# Reading a nanobody interface, one mutation at a time

The target is an SCP domain-containing protein from a Verrucomicrobiales bacterium.

Target sequence: MGDNDKIAAKENVPDDERKGIQEVNEWRLLLGLNALIIDSKLCDASRGHSEDMERHKFFAHESPLAGKKTPWDRAANEGTKASGENIFMGSTLPAAANKGWFYSPGHHKNMFKGSHKQIGLGRYGRHWTQMFG

Starting nanobody, the binder: EVQLVESGGGLVQPGGSLRLSCAASGRTSDIYQMGWFRQAPGQEREFVALIFRVVDFTDYSDSAKGRFTISRDNAKNTVYLQMNSLKPEDTGVYFCAAEVDDGRDKFYWGQGTQVTVSS

Predicted structure:
């Protein structure tokens, strides 16, 4: 928890994204799972996908943009690896995105998978992308 | 797949009210949120309101807060938008939307219903 605050400050992770990650970790710790470490490169990949979905008017894990098709491509483009992705549209609030995912079975399972070590979260407009590593 | 059908649009005077409905059909169990967007001529489609399917949560655009209320009837797979104190700037095509958790995470749109607020 405190290490993520230092990472977010050093890597210029926006406060709404940091708070969204903090909330997921609070839930994970209550469930007896490990806290996830912020990977700012996953945040960058996530924010980029959220921006692409907003600007290019699509909503999907697979991007129509060249070189960015899969979450794994987008993470690799930033120099990191992803093992999961959730997407959301409709609110600028990180808590709304997290609540939507929490009460959606497939998204919930992804958020609380025990093998995840890292997390990124990125917003553009009312789009959110959450990536795990 | 999910299909969405809007109804309830029409012509109304400023200060009036309308109630829009959106009926969902198909694989509705995969829907985790529904909402309303609107589009005036020559404008980008803009968010109006959302409601979660399972938990009580709603959110509104700044322009809708205090005037519009989104609600649901899960037994009918229907969401409603009660629009009060309508203004000419609320004129546009209102689209229902649904976000699904089906492995593809698609956002489905209705055909839209016209709302015209004019004196």
């Amino acid at each position: 928890m405190g290490d993520n605050d230092k990472i977010a400050a050093k890597e210029n992770v926006p406060d709404d994204e940091r708070k969204g990650i903090q909330e997921v970790n609070e839930w994970r710790l209550l469930l007896g799972l490990n806290a996830l470490i912020i990977d700012s490169k996953l945040c960058d990949a996530s924010r980029g996908h959220s921006e692409d979905m907003e600007r290019h008017k699509f909503f999907a894990h697979e991007s129509p943009l060249a070189g960015k098709k899969t979450p794994w491509d987008r993470a690799a483009n930033e120099g990191t690896k992803a093992s999961g992705e959730n997407i959301f549209m409709g609110s600028t609030l990180p808590a709304a995105a997290n609540k939507g995912w929490f009460y959606s079975p497939g998204h919930h399972k992804n958020m609380f998978k025990g093998s995840h070590k890292q997390i990124g979260l990125g917003r553009y407009g009312r789009h959110w992308t959450q990536m795990f590593g | 797949e999910v299909q969405l059908v809007e109804s309830g649009g029409g012509l109304v005077q400023p200060g009036g009210s309308l109630r829009l409905s959106c009926a969902a059909s198909g694989r509705t169990s995969d829907i985790y949120q529904m909402g309303w967007f609107r589009q005036a001529p020559g404008q980008e489609r803009e968010f109006v309101a959302l409601i979660f399917r399972v938990v009580d949560f709603t959110d509104y655009s700044d322009s809708a807060k205090g005037r519009f209320t989104i609600s649901r009837d899960n037994a009918k797979n229907t969401v409603y938008l009660q629009m009060n104190s309508l203004k000419p700037e609320d004129t546009g095509v209102y689209f229902c939307a649904a976000e699904v958790d089906d492995g593809r995470d698609k956002f489905y749109w209705g055909q839209g219903t016209q709302v015209t607020v004019s004196s």

Every structure and every outcome below is computed by a structure prediction model, and none has been confirmed by experiment.

## F52 in CDR2 and F107 in CDR3

The first mutant carries F52->W. Position 52 (residues are counted straight along each chain) lies in the binder's CDR2, where F52 rests against the target's F88, K99 and G100. The F52->W mutant is predicted to bind the target much worse than the starting design, so F52 stays. The model gives no trustworthy placement for the mutant, so its contacts cannot be read. Tryptophan is aromatic like phenylalanine but larger, and the extra bulk may not fit here.

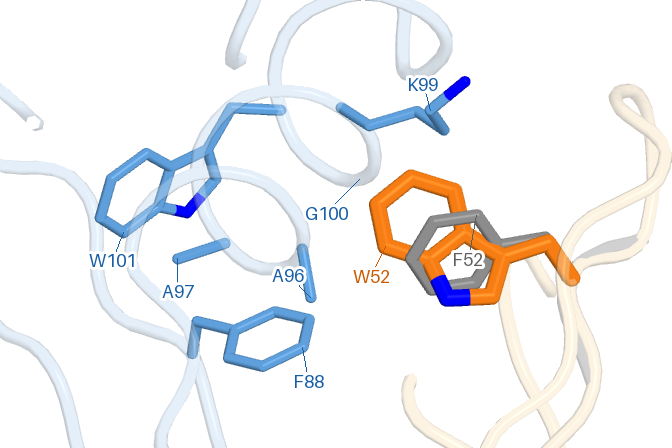
The F52->W mutation near the target's F88, K99 and G100, with the old side chain in gray, the new one in orange and the target in blue; the mutant is laid onto the earlier design's pose. Dashes in these pictures mark polar contacts in a single prediction; only those that persist from model to model count as bonds in the text.

Next comes F107->P, at the far end of the binder's CDR3. F107 sits against two target residues, F59 and M89. The predicted effect of this mutation on binding is strongly detrimental, and F107 is kept. Yet P107 still meets both F59 and M89; the only loss listed is elsewhere, where the binder's D101 no longer touches the target's H107. Contacts alone hardly explain so large a drop. Proline is smaller than phenylalanine and stiffens the backbone, which may suit this loop poorly.

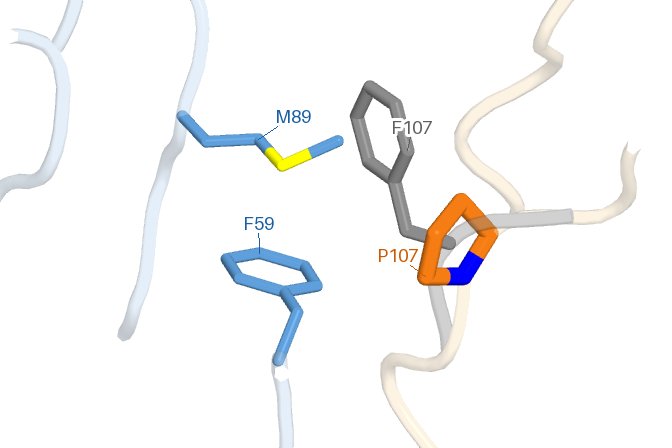
The F107->P mutation beside the target's F59 and M89.

The same position is then tried with F107->L, again replacing a ring that lies against the target's F59 and M89. From what the model says, F107->L likely enhances binding, and L107 is carried forward in a new current lead. L107 touches the same two target residues. Nearby, the binder's E99 moves its packing from the target's F59 to M89. Since the direct partners are unchanged, the contacts do not settle the cause; a flexible, nonpolar leucine may simply suit this greasy spot better than a ring.

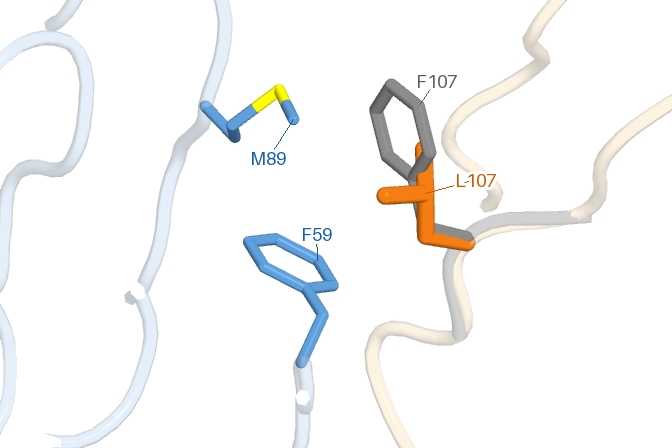
The F107->L mutation beside the target's F59 and M89.

## The CDR1 tyrosine and its CDR3 neighbors

Y32 is in the binder's CDR1. In the current lead its ring lies against the target's F88, G100, S104 and H107, and the next mutation is Y32->S. Relative to the current lead, the predicted affinity of this mutant for the target is much lower, and Y32 remains. S32 keeps only a slight contact with the target's S104. The disturbance spreads: the binder's Q33 and E99 both lose their hydrogen bonds to the backbone of the target's M89, and E99 shifts its packing from M89 to F59. Serine is small and has no ring, so it probably cannot fill the space that tyrosine occupied.

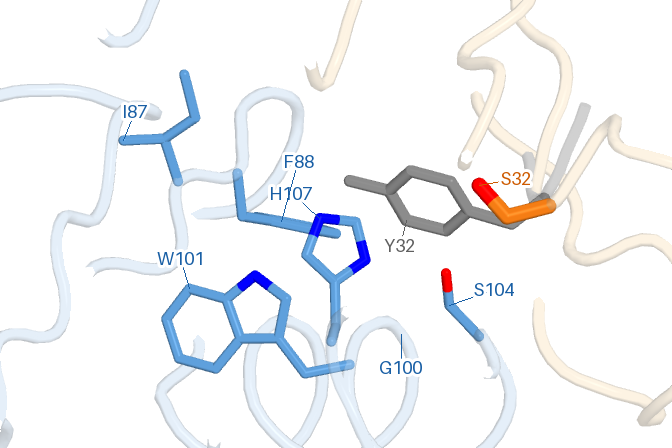
The Y32->S mutation near the target's F88, G100, S104 and H107.

Back in CDR3, L107->I exchanges one nonpolar side chain for another of the same size. L107 touches the target's F59 and M89. The mutant's predicted binding parallels that of the current lead, which keeps L107. I107 meets the same two target residues, and no other contact changes. The likely reading is that either of these branched, nonpolar side chains serves here.

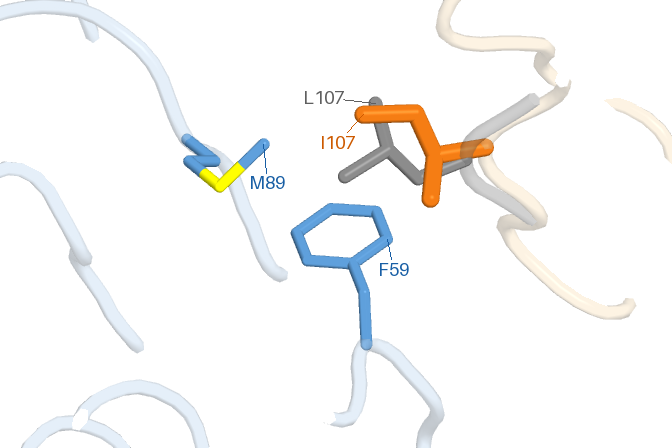
The L107->I mutation beside the target's F59 and M89.

Y32 now gets a second test, Y32->L. The tyrosine still contacts the target's F88, G100, S104 and H107, and leucine offers a nonpolar side chain in its place. The mutant's predicted grip on the target loosens greatly, so Y32 stays. L32 reaches only the target's S104. As with serine, the binder's E99 loses its hydrogen bond to the M89 backbone and leans on F59 instead of M89; the binder's D101 also stops packing against S104. Being nonpolar is apparently not enough, and the aromatic ring itself seems to matter.

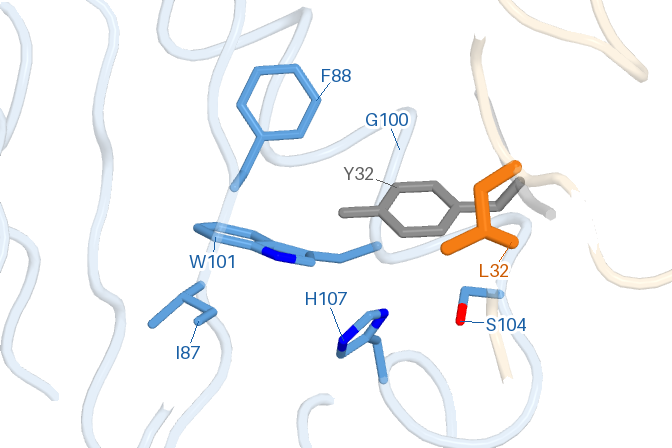
The Y32->L mutation near the target's F88, G100, S104 and H107.

D101, in the binder's CDR3, is an acidic residue with several jobs. It hydrogen-bonds to the target's S104 and to the backbone of G106, and it packs against S104 and H107. The mutation is D101->T. This mutant is predicted to bind the target much worse, and D101 is retained. T101 does form hydrogen bonds to the target's S104 and H107, but the one to the G106 backbone is gone. Elsewhere, the binder's Y32 gains a hydrogen bond to the I87 backbone, E99 gains packing on F59, and F57 loses its contact with K99. Threonine can hydrogen-bond but carries no charge, so the missing negative charge may be part of the cost.

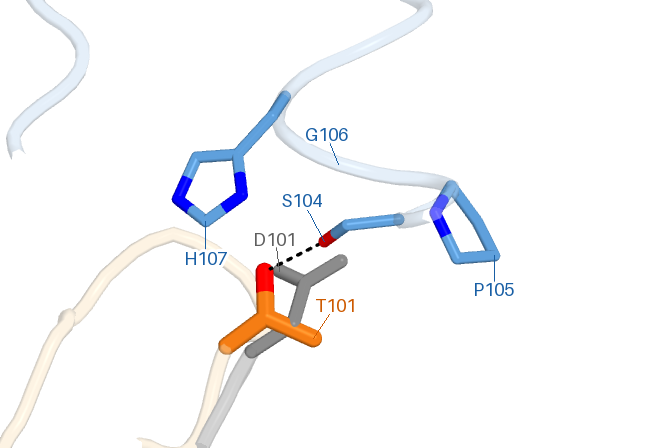
The D101->T mutation near the target's S104, G106 and H107.

## Positions 32, 33 and 99 along the target's strand

Q33 follows Y32 in CDR1. It packs against the target's F88 and hydrogen-bonds to the backbone of M89, and the mutation is Q33->A. The predicted effect on binding is favorable, and A33 joins the current lead. Alanine itself makes no lasting contact with the target. Instead, the binder's L50 and E99 both gain packing on the target's F88. A small side chain may leave these neighbors more room, which would make up for the lost hydrogen bond.

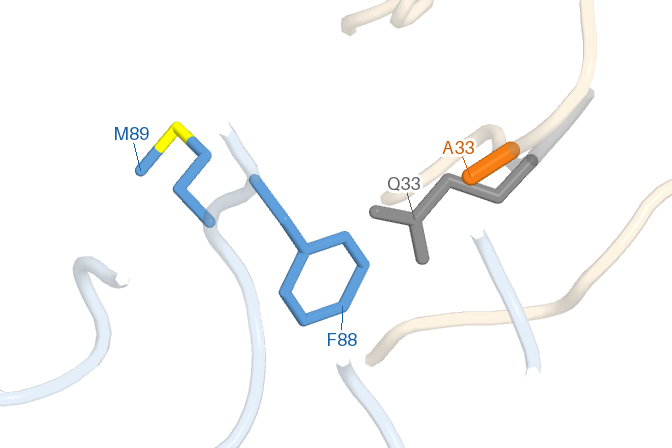
The Q33->A mutation near the target's F88 and M89.

The following mutant carries two mutations, Y32->F/E99->Q. In the current lead, Y32 hydrogen-bonds to the backbone of the target's I87 and packs against G100, S104 and H107. E99, in CDR3, packs against F88 and M89 and hydrogen-bonds to the M89 backbone. From what the model says, the pair likely enhances binding, and both mutations are carried forward. F32 gives up the hydrogen bond but keeps the ring, which now touches the target's F88 as well as G100, S104 and H107. Q99 keeps its hydrogen bond to the M89 backbone and packs against F59 and M89. Phenylalanine is less polar than tyrosine, and glutamine lacks glutamate's charge; either change could help, but the two were never separated.

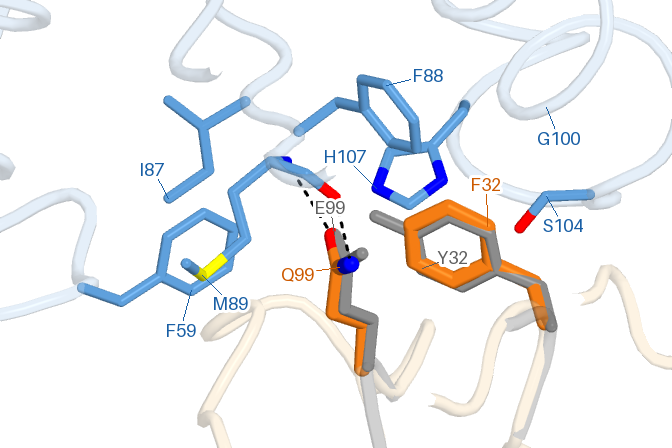
The Y32->F/E99->Q mutations near the target's F59, F88, M89, G100, S104 and H107.

Another pair follows, F57->Y/Q99->H. F57, in the binder's CDR2, lies against the target's A96 and K99; Q99 has the contacts just described. Relative to the current lead, this mutant's predicted affinity for the target is much lower, and neither mutation is kept. Still, Y57 touches the same two target residues, while H99 retains the hydrogen bond to the M89 backbone and the packing on F59 and M89, and adds F88. The losses lie elsewhere: the binder's L50 leaves the target's G90, and the backbone of the binder's Y60 loses a hydrogen bond to R126. These contacts do not explain the size of the drop, nor which mutation is to blame.

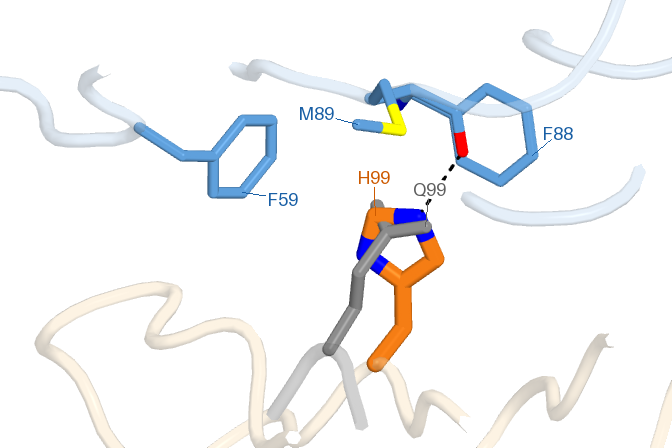
The Q99->H half of the double mutant, near the target's F59, F88 and M89.

## The outer parts of CDR2 and CDR3

D59 lies in the binder's CDR2. It hydrogen-bonds to and packs against the target's S91, and it forms a salt bridge with R126. The mutation is D59->R. The mutant's predicted binding falls far below that of the current lead, so D59 stays. The model again offers no reliable placement, which leaves the new contacts unknown. The charge argument is simple, though: an arginine here would replace attraction to the target's R126 with likely repulsion.

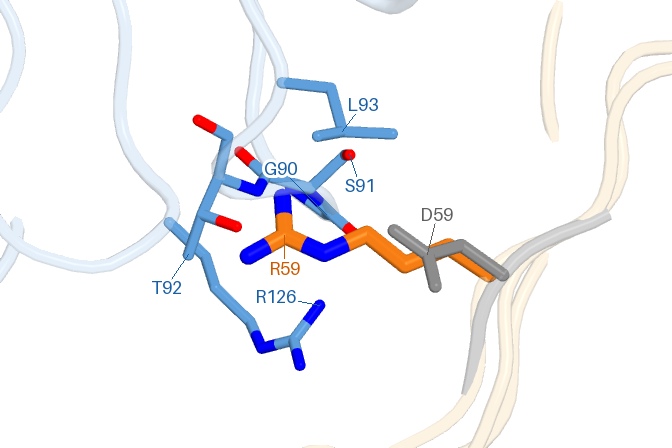
The D59->R mutation near the target's S91 and R126, with the mutant laid onto the earlier design's pose.

R104, in the binder's CDR3, makes only slight contact with the target's A60 and H61. The mutation is R104->P. The mutant's predicted grip on the target neither tightens nor loosens, and the current lead keeps R104. P104 has no lasting contact with the target. The binder's V54 gains packing on the target's Y103, while the binder's D105 loses its hydrogen bond to H61. With so little contact to begin with, R104 probably contributes little of its own.

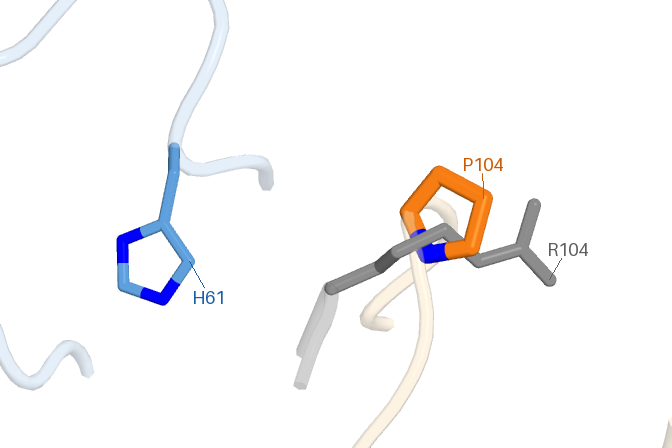
The R104->P mutation near the target's H61.

The next mutant combines two CDR3 mutations, Q99->I/G103->Q. Q99 packs against the target's F59 and M89 and hydrogen-bonds to the M89 backbone; G103 only grazes the target's H61. This mutant is predicted to bind the target much worse, and both mutations are dropped. I99 still packs against F59 and M89, but its hydrogen bond is gone, since isoleucine's side chain has no polar group. Q103 grazes H61 much as glycine did, and the binder's L50 loses contact with the target's F88. The missing hydrogen bond is a plausible cause, though the pair leaves it unproven.

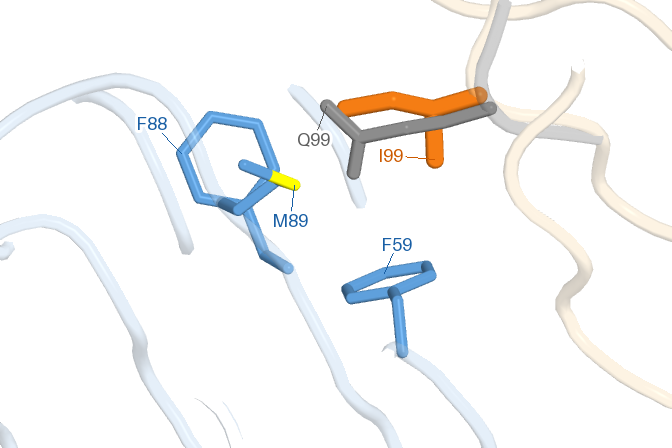
The Q99->I half of the double mutant, near the target's F59, F88 and M89.

## Position 50, beside the target's G90

L50, in the binder's CDR2, packs against the target's F88 and G90. The mutation L50->E puts an acid in place of a nonpolar side chain. Its predicted effect on binding is neutral, and L50 stays in the current lead. E50 keeps G90, loses F88 and hydrogen-bonds to the backbone of the target's S91. The binder's F52 gains A96 and its F57 gains S91. Against that, D59 loses its salt bridge with the target's R126, the Y60 backbone loses its hydrogen bond to R126, and Q99 loses F59. Gains and losses may roughly cancel.

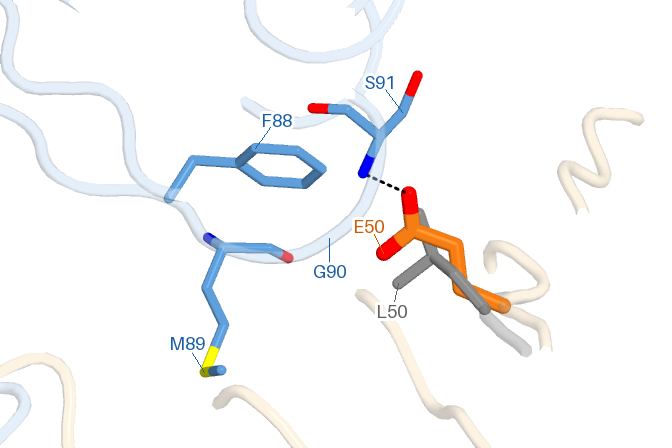
The L50->E mutation near the target's F88, G90 and S91.

The same leucine, with the same contacts to the target's F88 and G90, is next replaced by a larger aromatic residue, L50->F. From what the model says, this mutation likely has no effect on binding, and L50 remains. F50 keeps both contacts and adds the target's S91. Around it, the binder's F32 gains W101, F52 trades K99 for A96, F57 gains L93, and L107 loses M89. The larger ring reaches further, but the shifts around it may offset that.

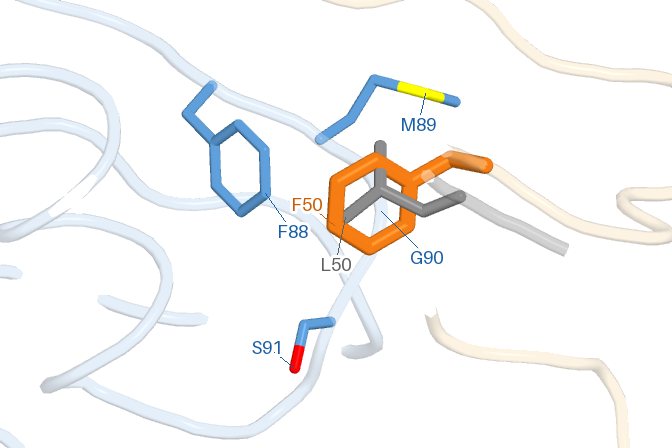
The L50->F mutation near the target's F88, G90 and S91.

## The acidic residues of CDR3

V100->P/D105->R changes two CDR3 positions. V100 makes slight contact with the target's H107. D105 does far more, with hydrogen bonds to H61 and H107 and packing against H61, I87 and H107. Relative to the current lead, the predicted affinity of this mutant is much lower, and both original residues stay. P100 keeps its slight contact, but R105 has only a faint one, with the target's F59. The binder's Q99 loses F59 and D101 loses H107, while the G103 backbone gains a hydrogen bond to the H61 backbone. Histidine can carry positive charge, so arginine is probably a poor replacement for an acid beside two of them, although V100->P may share the blame.

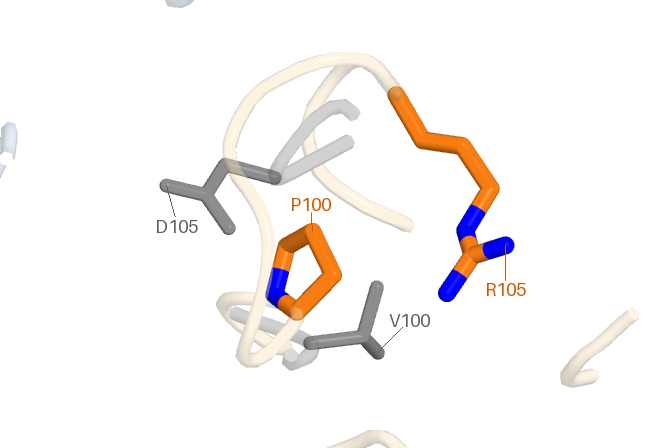
The V100->P/D105->R mutations, with the old binder laid onto the new pose and no target residue close enough to be drawn.

The last mutant is Q99->W/D101->S. Q99 packs against the target's F59 and M89 and hydrogen-bonds to the M89 backbone. D101 hydrogen-bonds to S104 and to the G106 backbone, and packs against G106 and H107. The mutant's predicted binding falls far below that of the current lead, and neither mutation is kept. W99 retains the hydrogen bond but packs against F88 instead of F59 and M89. S101 merely packs against S104, with both hydrogen bonds lost. The binder's F32 loses F88 and H107, and L50 loses F88; small gains, F57 on the target's A95 and D59 on L93, do not make up for this. Serine is uncharged and smaller than aspartate, which may account for part of the drop, but tryptophan's bulk could also contribute.

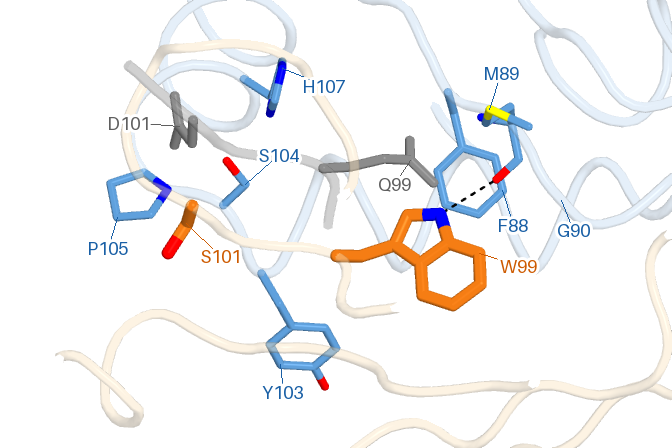
The Q99->W/D101->S mutations near the target's F88, M89, S104 and H107.

The best design overall is therefore the lead carrying F107->L, Q33->A and Y32->F/E99->Q. Its predicted binding is far better than that of the starting nanobody.

Final design: EVQLVESGGGLVQPGGSLRLSCAASGRTSDIFAMGWFRQAPGQEREFVALIFRVVDFTDYSDSAKGRFTISRDNAKNTVYLQMNSLKPEDTGVYFCAAQVDDGRDKLYWGQGTQVTVSS

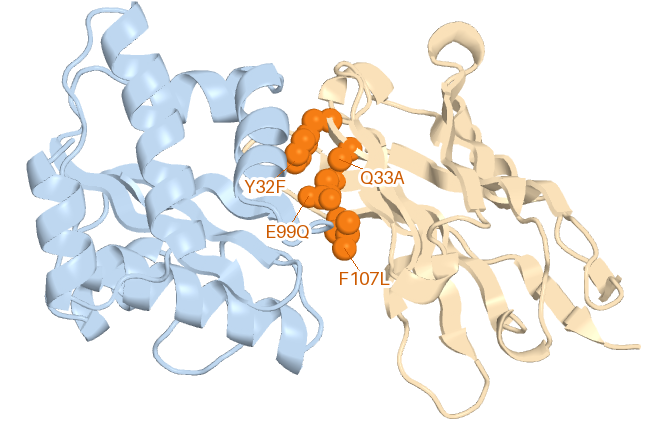
The whole final complex, with the target in pale blue, the binder in pale orange and the side chains that differ from the start as orange spheres.

## What this target wants from a binder

The predictions favor an aromatic ring at position 32, lying against the target's F88, G100, S104 and H107; serine and leucine both fall far short. Beside it, small alanine is favored over glutamine at 33. At 107, leucine or isoleucine suits the target's F59 and M89, with phenylalanine weaker and proline much worse.

Acids are favored at three places. D101 serves S104 and the G106 backbone, and threonine alone is a poor substitute. D59 faces S91 and R126, where arginine should be avoided. D105 sits between H61 and H107, though its replacement by arginine was tested only alongside another mutation.

At 99, glutamine is the best choice seen. Histidine, isoleucine and tryptophan all appear in much weaker mutants, but always with a partner mutation. Histidine and tryptophan keep the hydrogen bond to the M89 backbone, so that bond alone does not secure good predicted binding.

At 52, phenylalanine is favored over bulkier tryptophan. Positions 50 and 104 look tolerant and are reasonable places to vary for other reasons. Other contacts, such as the salt bridge from the binder's E44 to the target's K57, were never tested, so their importance remains open.